# Substitutions in a minibinder against a Coccolithovirus CRAL-TRIO protein

A phenylalanine stands out in the binding site of the target, a CRAL-TRIO domain-containing protein from Coccolithovirus. It borders a largely helical patch of aliphatic side chains, which is also flanked by polar and charged residues. A 94-residue minibinder meets this surface with its second and third helices.

Target sequence: MVTGTTNDMLEYNRFMDTAPNKKLGQQRYEKYLSWRNKHFPLSTTHPYFGNGMPEFIVFSSIIDTPGVRNAFFFSARMDRYEFTPEQYTLAIANCIQTNMSRDSTDSVNIYVDIRQKVGWPNVKVLQMLHILKHIAATITHFYPGRLNKLYVFSTPSFAQAIWSLIRPVLDPIVASKVKLISGYSNEAQPLPGALKKVMSDALIKEMVDIRNALM

Starting binder sequence: GRRELAREARRQLEAAEREWERLRGLPSPNNEIAAGILALMREFAEDMERYAGRNSAEARDRFATSLFIFRLAHRKILELFPEIQRDARRAARS

Backbone model:
Amino acid sequence: MVTGTTNDMLEYNRFMDTAPNKKLGQQRYEKYLSWRNKHFPLSTTHPYFGNGMPEFIVFSSIIDTPGVRNAFFFSARMDRYEFTPEQYTLAIANCIQTNMSRDSTDSVNIYVDIRQKVGWPNVKVLQMLHILKHIAATITHFYPGRLNKLYVFSTPSFAQAIWSLIRPVLDPIVASKVKLISGYSNEAQPLPGALKKVMSDALIKEMVDIRNALM
Amino acid sequence: GRRELAREARRQLEAAEREWERLRGLPSPNNEIAAGILALMREFAEDMERYAGRNSAEARDRFATSLFIFRLAHRKILELFPEIQRDARRAARS
């Protein structure tokens, strides 16, 4: 058993409860601890800390469902030509660790806005696929049980056909949690009305306000 | 090697783009899908070219991922082209 308090046991149980077998769960937990000790606390020189990486993931303080956090992910702020998969993965991991206590059983819904905005890098999601593959693997192996749903909204009318090509590249656990919400993919402003089925009005307003404030 | 695979992907992409130019004006709901799949093919063929001669573990992984996606997209586009033609023939009869 690991030393420490309740957070060590709850974290350990996430690995043991989500793995296909006990041996794999233990192996993943030990690998996670080694990886965590190597990389965290994340260096203040990492690009995430105002050193060139635009903010792209923001946790909400709004709780609509007990035990389920909400986060906004602005994919058009990512840039495959400036930052590596590891740099993005560590930024996301840091965001999870600062917003979700190790001794919590909370999960998170992630709302992915793929719409472009003037002044952002605007690298298309498909061009980010290598980075997304790395992120999905990290979430599966080092943050089991943390992802609840991943909603990708304002997707073009042919998104399902493209999704069928992407799905095999992504880790199957993360892929199984992805939901596409169609919208006017060529319009920067309108949100799809179907978002109201999965987000409260307050959460939508917060996301819009944050998006509008991001330069 | 990887350079030869990238050259083959470029040839396949260019052939598909030529066929698309012939088909894009036809009435079919599959045209928008084909345009998206071709854009995907171009993106990953370019990635294959970019990383074909680079020896880092990251470059090899990026190349392999791009090749896999390129091949899936290429198969999909070859399925879509006949469907676009069938859609157009059906529209002409109505």
């Amino acid at each position: 058993m690991v030393t420490g308090t309740t957070n060590d046991m709850l974290e350990y149980n996430r690995f043991m409860d989500t793995a296909p077998n006990k041996k794999l769960g233990q192996q993943r937990y030990e690998k996670y601890l080694s990886w965590r000790n190597k990389h965290f606390p994340l260096s203040t020189t990492h690009p995430y800390f105002g050193n060139g990486m635009p903010e792209f993931i923001v946790f909400s303080s709004i709780i609509d469902t007990p035990g389920v956090r909400n986060a906004f992910f602005f994919s058009a702020r990512m840039d495959r030509y400036e930052f590596t998969p590891e740099q993005y993965t560590l930024a996301i991991a840091n965001c999870i660790q600062t917003n979700m206590s190790r001794d919590s059983t909370d999960s998170v819904n992630i709302y992915v806005d793929i719409r472009q905005k003037v002044g952002w890098p605007n690298v298309k999601v498909l061009q980010m696929l290598h980075i997304l593959k790395h992120i999905a693997a990290t979430i599966t192996h080092f943050y089991p049980g943390r992802l609840n749903k991943l909603y990708v909204f304002s997707t073009p009318s042919f998104a399902q056909a493209i999704w069928s090509l992407i799905r095999p590249v992504l880790d199957p656990i993360v892929a199984s949690k992805v939901k596409l919400i169609s919208g006017y993919s060529n319009e920067a402003q309108p949100l799809p009305g179907a978002l109201k089925k999965v987000m409260s009005d307050a959460l939508i307003k917060e996301m819009v306000d944050i998006r509008n404030a991001l330069m | 090697g990887r350079r030869e695979l990238a050259r083959e992907a470029r040839r396949q992409l260019e052939a598909a783009e030529r066929e698309w130019e012939r088909l894009r004006g036809l009435p079919s709901p599959n045209n928008e899908i084909a345009a998206g799949i071709l854009a995907l093919m171009r993106e990953f063929a370019e990635d294959m070219e970019r990383y074909a001669g680079r020896n880092s573990a990251e470059a090899r992984d990026r190349f392999a991922t791009s090749l896999f996606i390129f091949r899936l997209a290429h198969r999909k586009i070859l399925e879509l082209f006949p469907e676009i033609q069938r859609d157009a023939r059906r529209a002409a009869r109505s």

All structures and changes in binding described here come from computation, not experiment. Each trial makes one substitution in the binder and is compared with the baseline, the best design up to that point.

## 1. I37V

I37V leaves predicted affinity about the same. On binder helix 2, isoleucine and valine alike only graze the target's Ile162 and Leu165, so the missing methyl group probably contributes little here. The starting design remains the baseline.

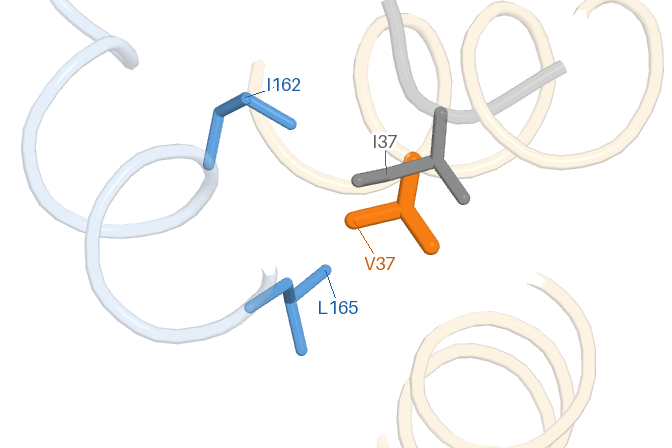
I37V near target Ile162 and Leu165, with the old side chain in gray, the new one in orange and target residues in blue. Here and below, any dashes link polar atoms that lie close in one sampled model; only those that persist from model to model count as bonds in the text.

## 2. D47Q

With D47Q, predicted affinity is lower, and the substitution is dropped. Asp47 on binder helix 2 forms a salt bridge with the target's Arg80, whereas the glutamine variant cannot be placed reliably on the target. Negative charge may help near this basic loop residue, although the bridge itself need not be the reason.

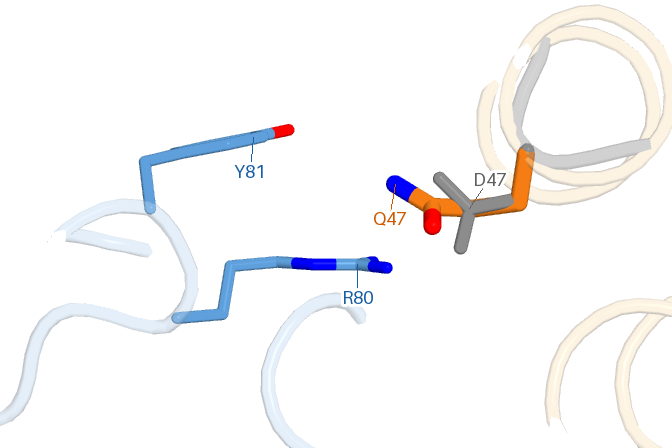
D47Q, overlaid on the earlier design's pose, with target Arg80 and Tyr81.

## 3. F44L

F44L gives much higher predicted affinity and becomes the baseline. Phe44 on binder helix 2 rests against target Leu129, while leucine has no consistent target contact. Elsewhere, binder Thr65 gains contact with target Val169, and binder Ile69 shifts from target Leu129 to Leu165. Removing the bulky ring may let helix 3 settle better against the aliphatic patch.

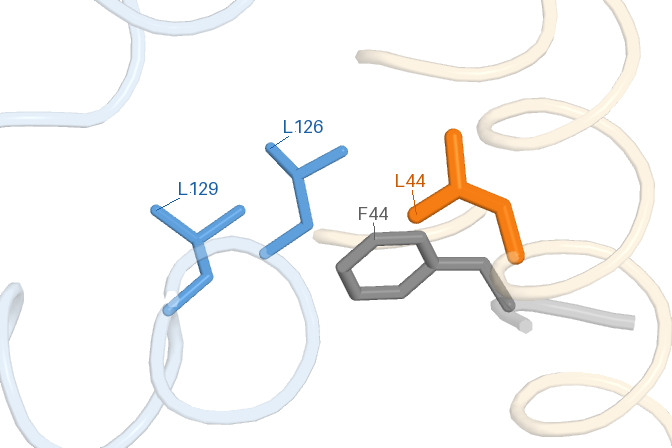
F44L with target Leu126 and Leu129.

## 4. E58R

After E58R, predicted affinity is much lower, so glutamate stays. Glu58 on binder helix 3 lies against target His130, and the arginine variant has no dependable binding arrangement. Reversing the charge plausibly brings repulsion from a target surface that carries Arg80 and Lys133.

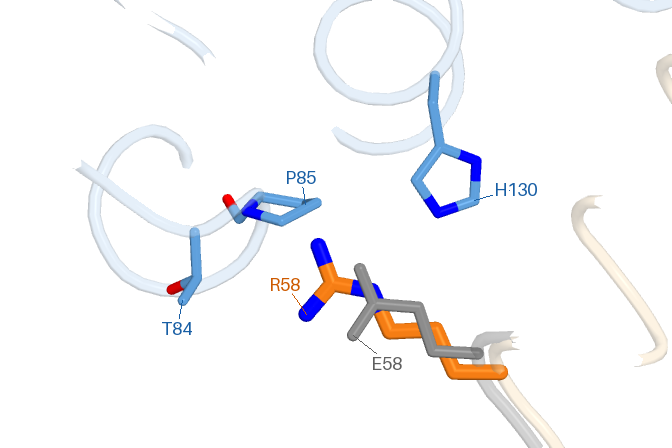
E58R, overlaid on the earlier design's pose, with target Thr84, Pro85 and His130.

## 5. E32Q

E32Q lowers predicted affinity and is not kept. Glu32 on binder helix 2 hydrogen-bonds to Ser157 in a target loop. Glutamine, similar in size but uncharged, only brushes that serine and target Phe158. The bond disappears, but this alone does not establish the cause of the decline.

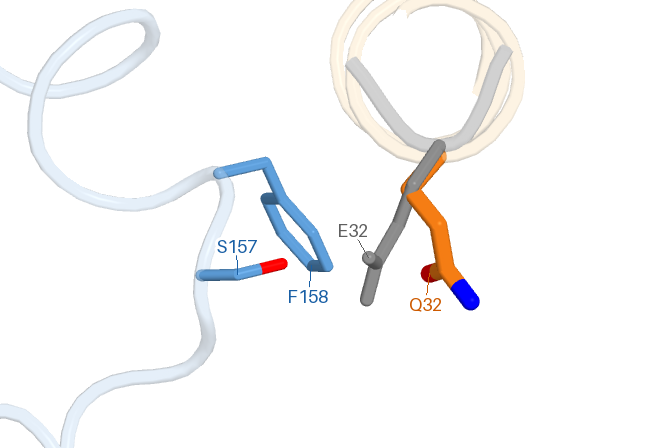
E32Q with target Ser157 and Phe158.

## 6. A73I

A73I yields much lower predicted affinity and is discarded. Ala73 on binder helix 3 scarcely reaches target Leu165. Isoleucine contacts target Ile162, and binder Lys76 now meets Leu165. However, binder Glu32, Ile37 and Thr65 lose their respective contacts with target Ser157, Leu165 and Val169, suggesting that the larger side chain wedges the interface out of position.

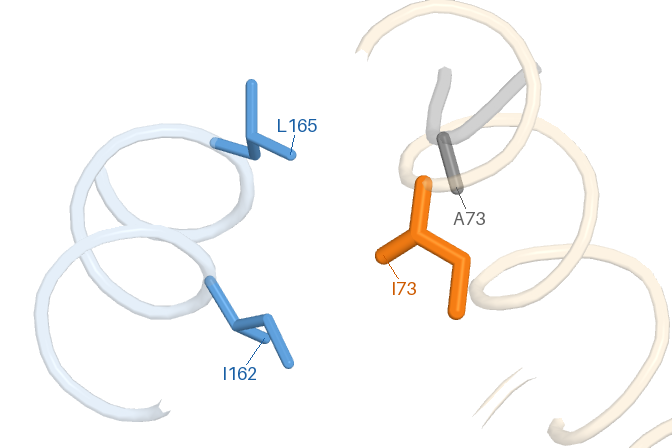
A73I with target Ile162 and Leu165.

## 7. D61Q

With D61Q, predicted affinity is essentially unchanged, and the baseline stands. Asp61 on binder helix 3 forms a salt bridge with target Lys133, while glutamine merely skims that lysine and target His130. Binder Glu43 trades target Gln127 for Leu126 and a salt bridge to Lys124, and binder Ile37 and Asp47 lose target Leu165 and Arg80, respectively. The gains may offset the losses.

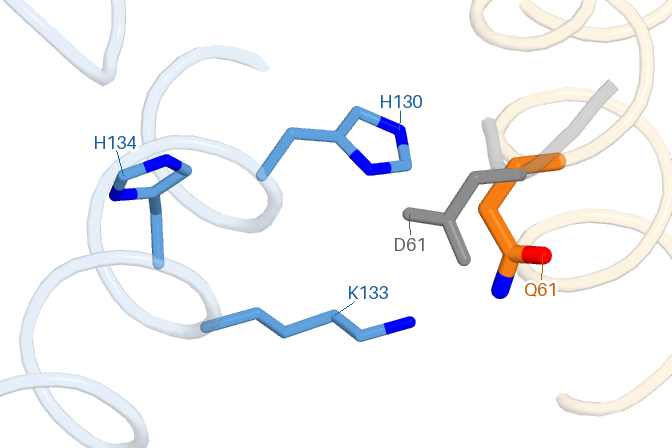
D61Q with target His130, Lys133 and His134.

## 8. I37L

I37L makes predicted affinity much lower, so isoleucine is retained. Binder Ile37 sits against target Leu165 in this baseline, whereas leucine meets target Ile162. Since valine was tolerated in the starting design, the position may prefer a side chain that branches next to the backbone, as isoleucine and valine do.

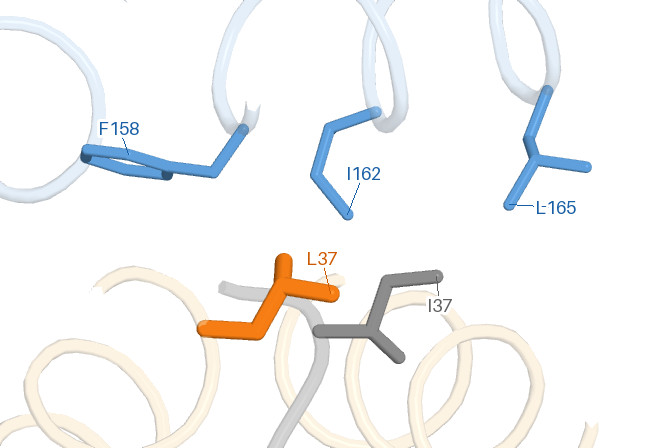
I37L with target Phe158, Ile162 and Leu165.

## 9. T65Y

For T65Y, predicted affinity is far lower, and the variant is set aside. Thr65 on binder helix 3 both hydrogen-bonds to target Lys133 and touches target Val169, a dual role suited to its hydroxyl and methyl groups. With tyrosine, no convincing complex emerges, perhaps because the ring cannot fit this space.

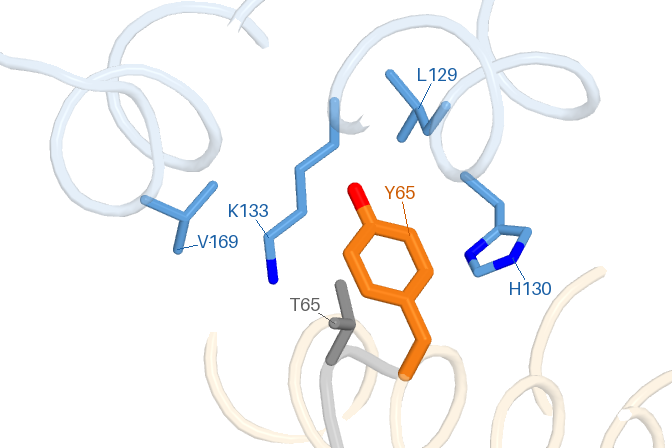
T65Y with target Leu129, His130, Lys133 and Val169.

## 10. G36A

G36A brings much higher predicted affinity and joins F44L in the baseline. Gly36 on binder helix 2 hardly reaches target Phe158 and Ile162, but alanine nestles against both. Its methyl group probably fills a small hydrophobic gap, and alanine also favors a helix more than glycine does. Binder Thr65 gains contact with target His130, while binder Asp47 loses its salt bridge to target Arg80.

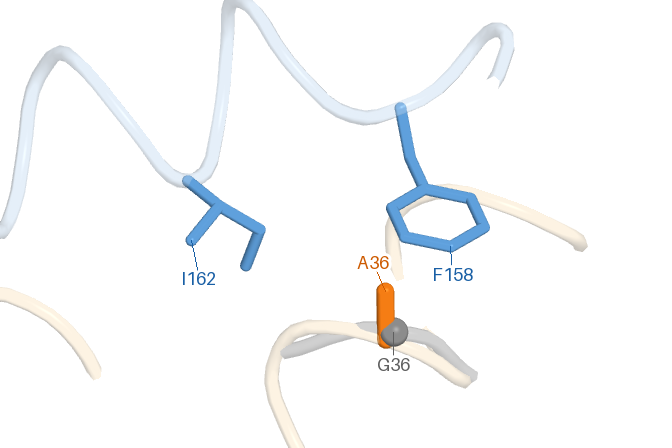
G36A with target Phe158 and Ile162.

## 11. L40R

L40R results in far lower predicted affinity and is not adopted. Leu40 on binder helix 2 contacts the target's Leu126 and Leu165. With arginine, the binder's placement becomes uncertain, likely reflecting the cost of burying a charge among nonpolar side chains.

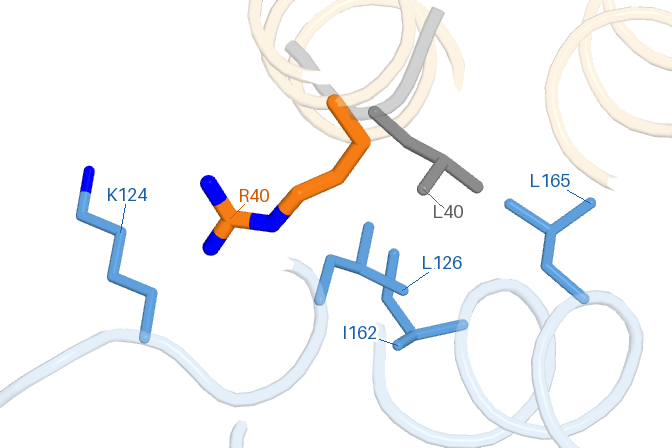
L40R with target Lys124, Leu126, Ile162 and Leu165.

## 12. I33T

Under I33T, predicted affinity holds about level, and the baseline is unchanged. Ile33 on binder helix 2 leans on target Phe158, while threonine makes only glancing contact with that ring and target Ala161. A large hydrophobic side chain appears dispensable here.

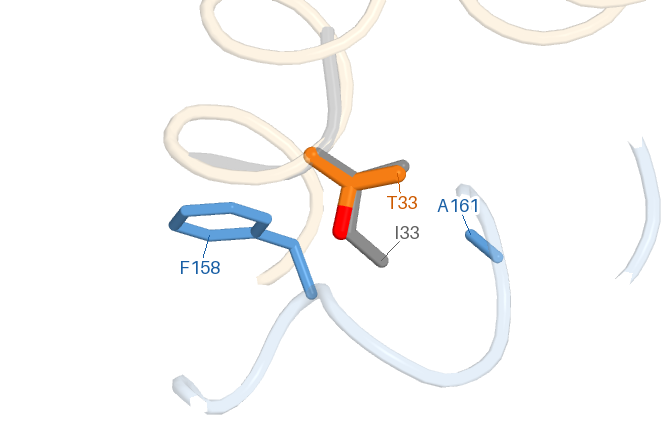
I33T with target Phe158 and Ala161.

## 13. R62Q

R62Q has little effect on predicted affinity and is not carried forward. Arg62 on binder helix 3 touches target His130 and lies near the like-charged target Arg80. Glutamine keeps the histidine contact and removes that charge, and binder Asp47 regains its bridge to Arg80. The contacts do not explain why these changes bring no benefit.

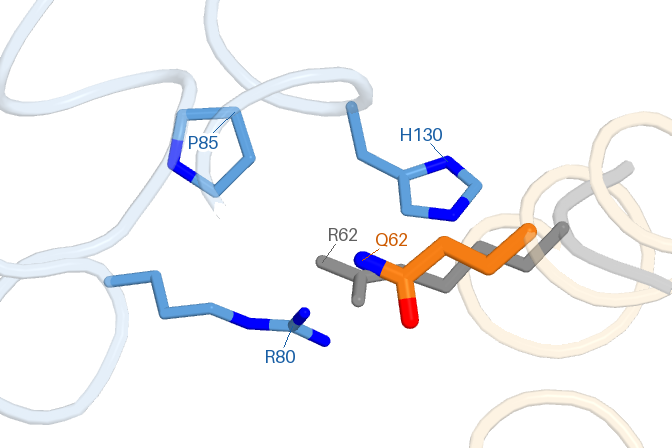
R62Q with target Arg80, Pro85 and His130.

## 14. E32S

E32S leaves predicted affinity similar, so the baseline keeps glutamate. The hydrogen bond to target Ser157 gives way to faint contact with Ser157 and Phe158, and binder Thr65 loses target His130. Serine and glutamine both forfeit the bond, yet only glutamine is penalized. The bond thus seems inessential, and the difference remains unexplained.

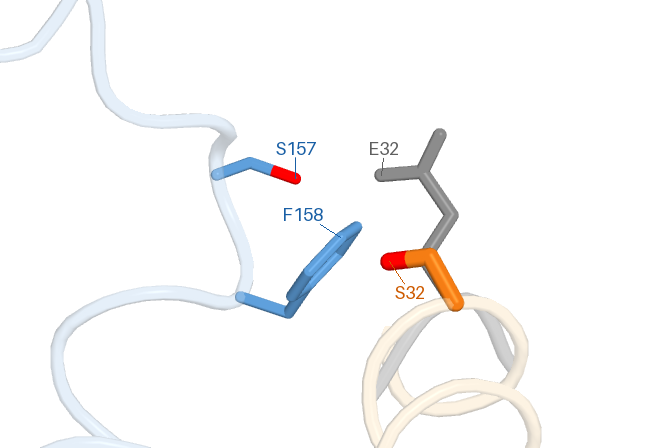
E32S with target Ser157 and Phe158.

## 15. I69V

With I69V, predicted affinity is higher, and this variant becomes the baseline. On binder helix 3, either side chain contacts target Leu165 and Val169. Elsewhere, binder Asp47 recovers its salt bridge with target Arg80, and binder Arg62 gains contact with target Pro85 and a salt bridge to Glu86. The smaller side chain may allow a shift that aligns these partners.

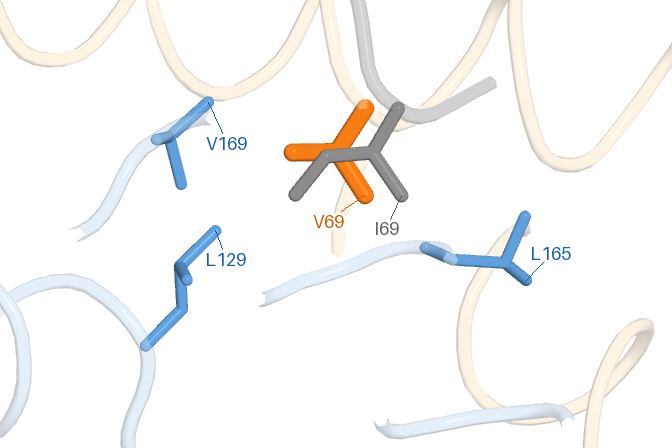
I69V with target Leu129, Leu165 and Val169.

## 16. I33T

Repeated on the current baseline, I33T again leaves predicted affinity about the same and is not kept. This time the binder's threonine rests on target Phe158, as isoleucine does, presumably through its methyl group.

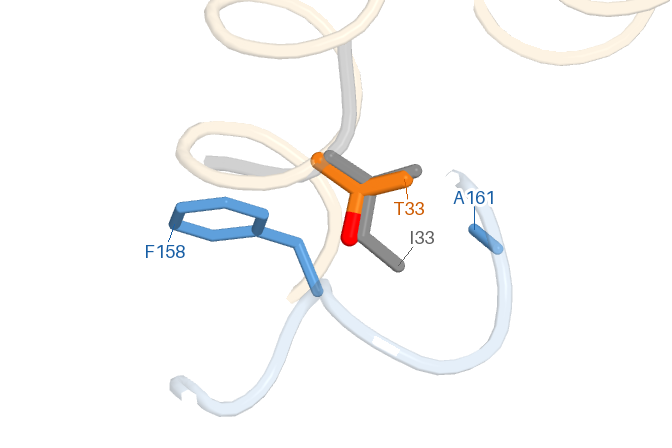
I33T with target Phe158 and Ala161.

## 17. E43H

E43H produces much lower predicted affinity and is rejected. Glu43 on binder helix 2 forms a salt bridge with target Arg80 and lies against target Gln127, to which it hydrogen-bonds. Histidine still touches Gln127 but makes neither polar interaction. Binder Arg62 also loses its bridge to target Glu86. These losses probably outweigh any relief from binder Glu58 no longer lying near that same acidic residue.

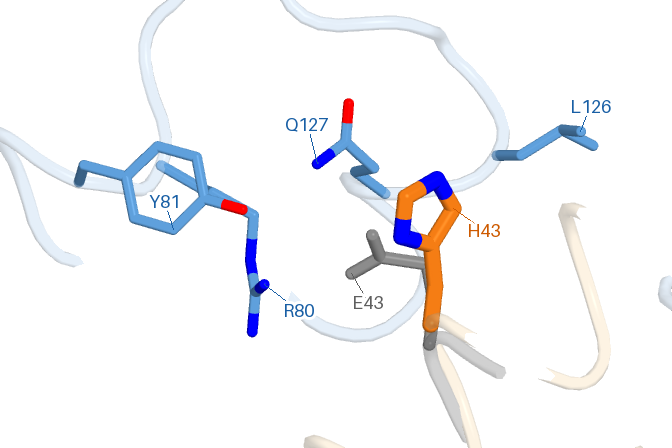
E43H with target Arg80, Tyr81, Leu126 and Gln127.

## The resulting design and the target's preferences

The best design combines F44L, G36A and I69V. Its predicted affinity is much higher than that of the start, and its interface is modelled with confidence.

Final binder sequence: GRRELAREARRQLEAAEREWERLRGLPSPNNEIAAAILALMRELAEDMERYAGRNSAEARDRFATSLFVFRLAHRKILELFPEIQRDARRAARS

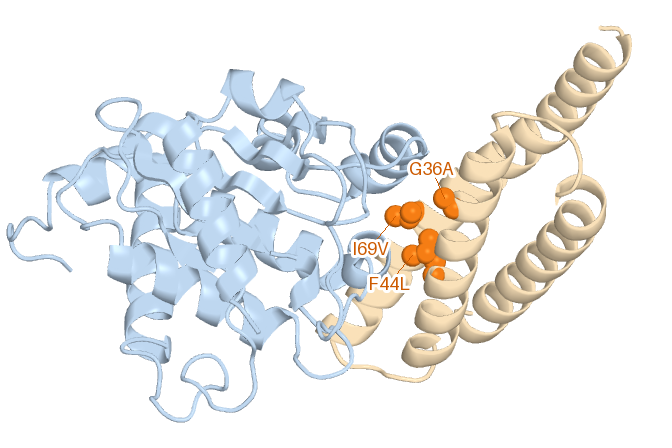
The final complex, with the target in pale blue, the binder in pale orange and side chains that differ from the start as orange spheres.

The predictions favor closely fitted aliphatic side chains against the target's Phe158, Ile162, Leu165 and Val169. In the binder, this means alanine at 36, isoleucine or possibly valine at 37, leucine at 40 and valine at 69, supported by leucine at 44 and a small residue at 73. Binder Phe68 also contacts target Pro168 and Val169, although no trial tests it.

On the polar side, the predictions favor binder Glu43 and Asp47 facing target Arg80, and a compact binder Thr65 that reaches both target Lys133 and the aliphatic patch. Binder positions 33, 61 and 62 accept the neutral polar replacements tried, while position 32 accepts serine but fares worse with glutamine.

The binder changes that the predictions disfavor most are added bulk at 65 or 73, leucine at 37, arginine at 40 or 58, and histidine at 43.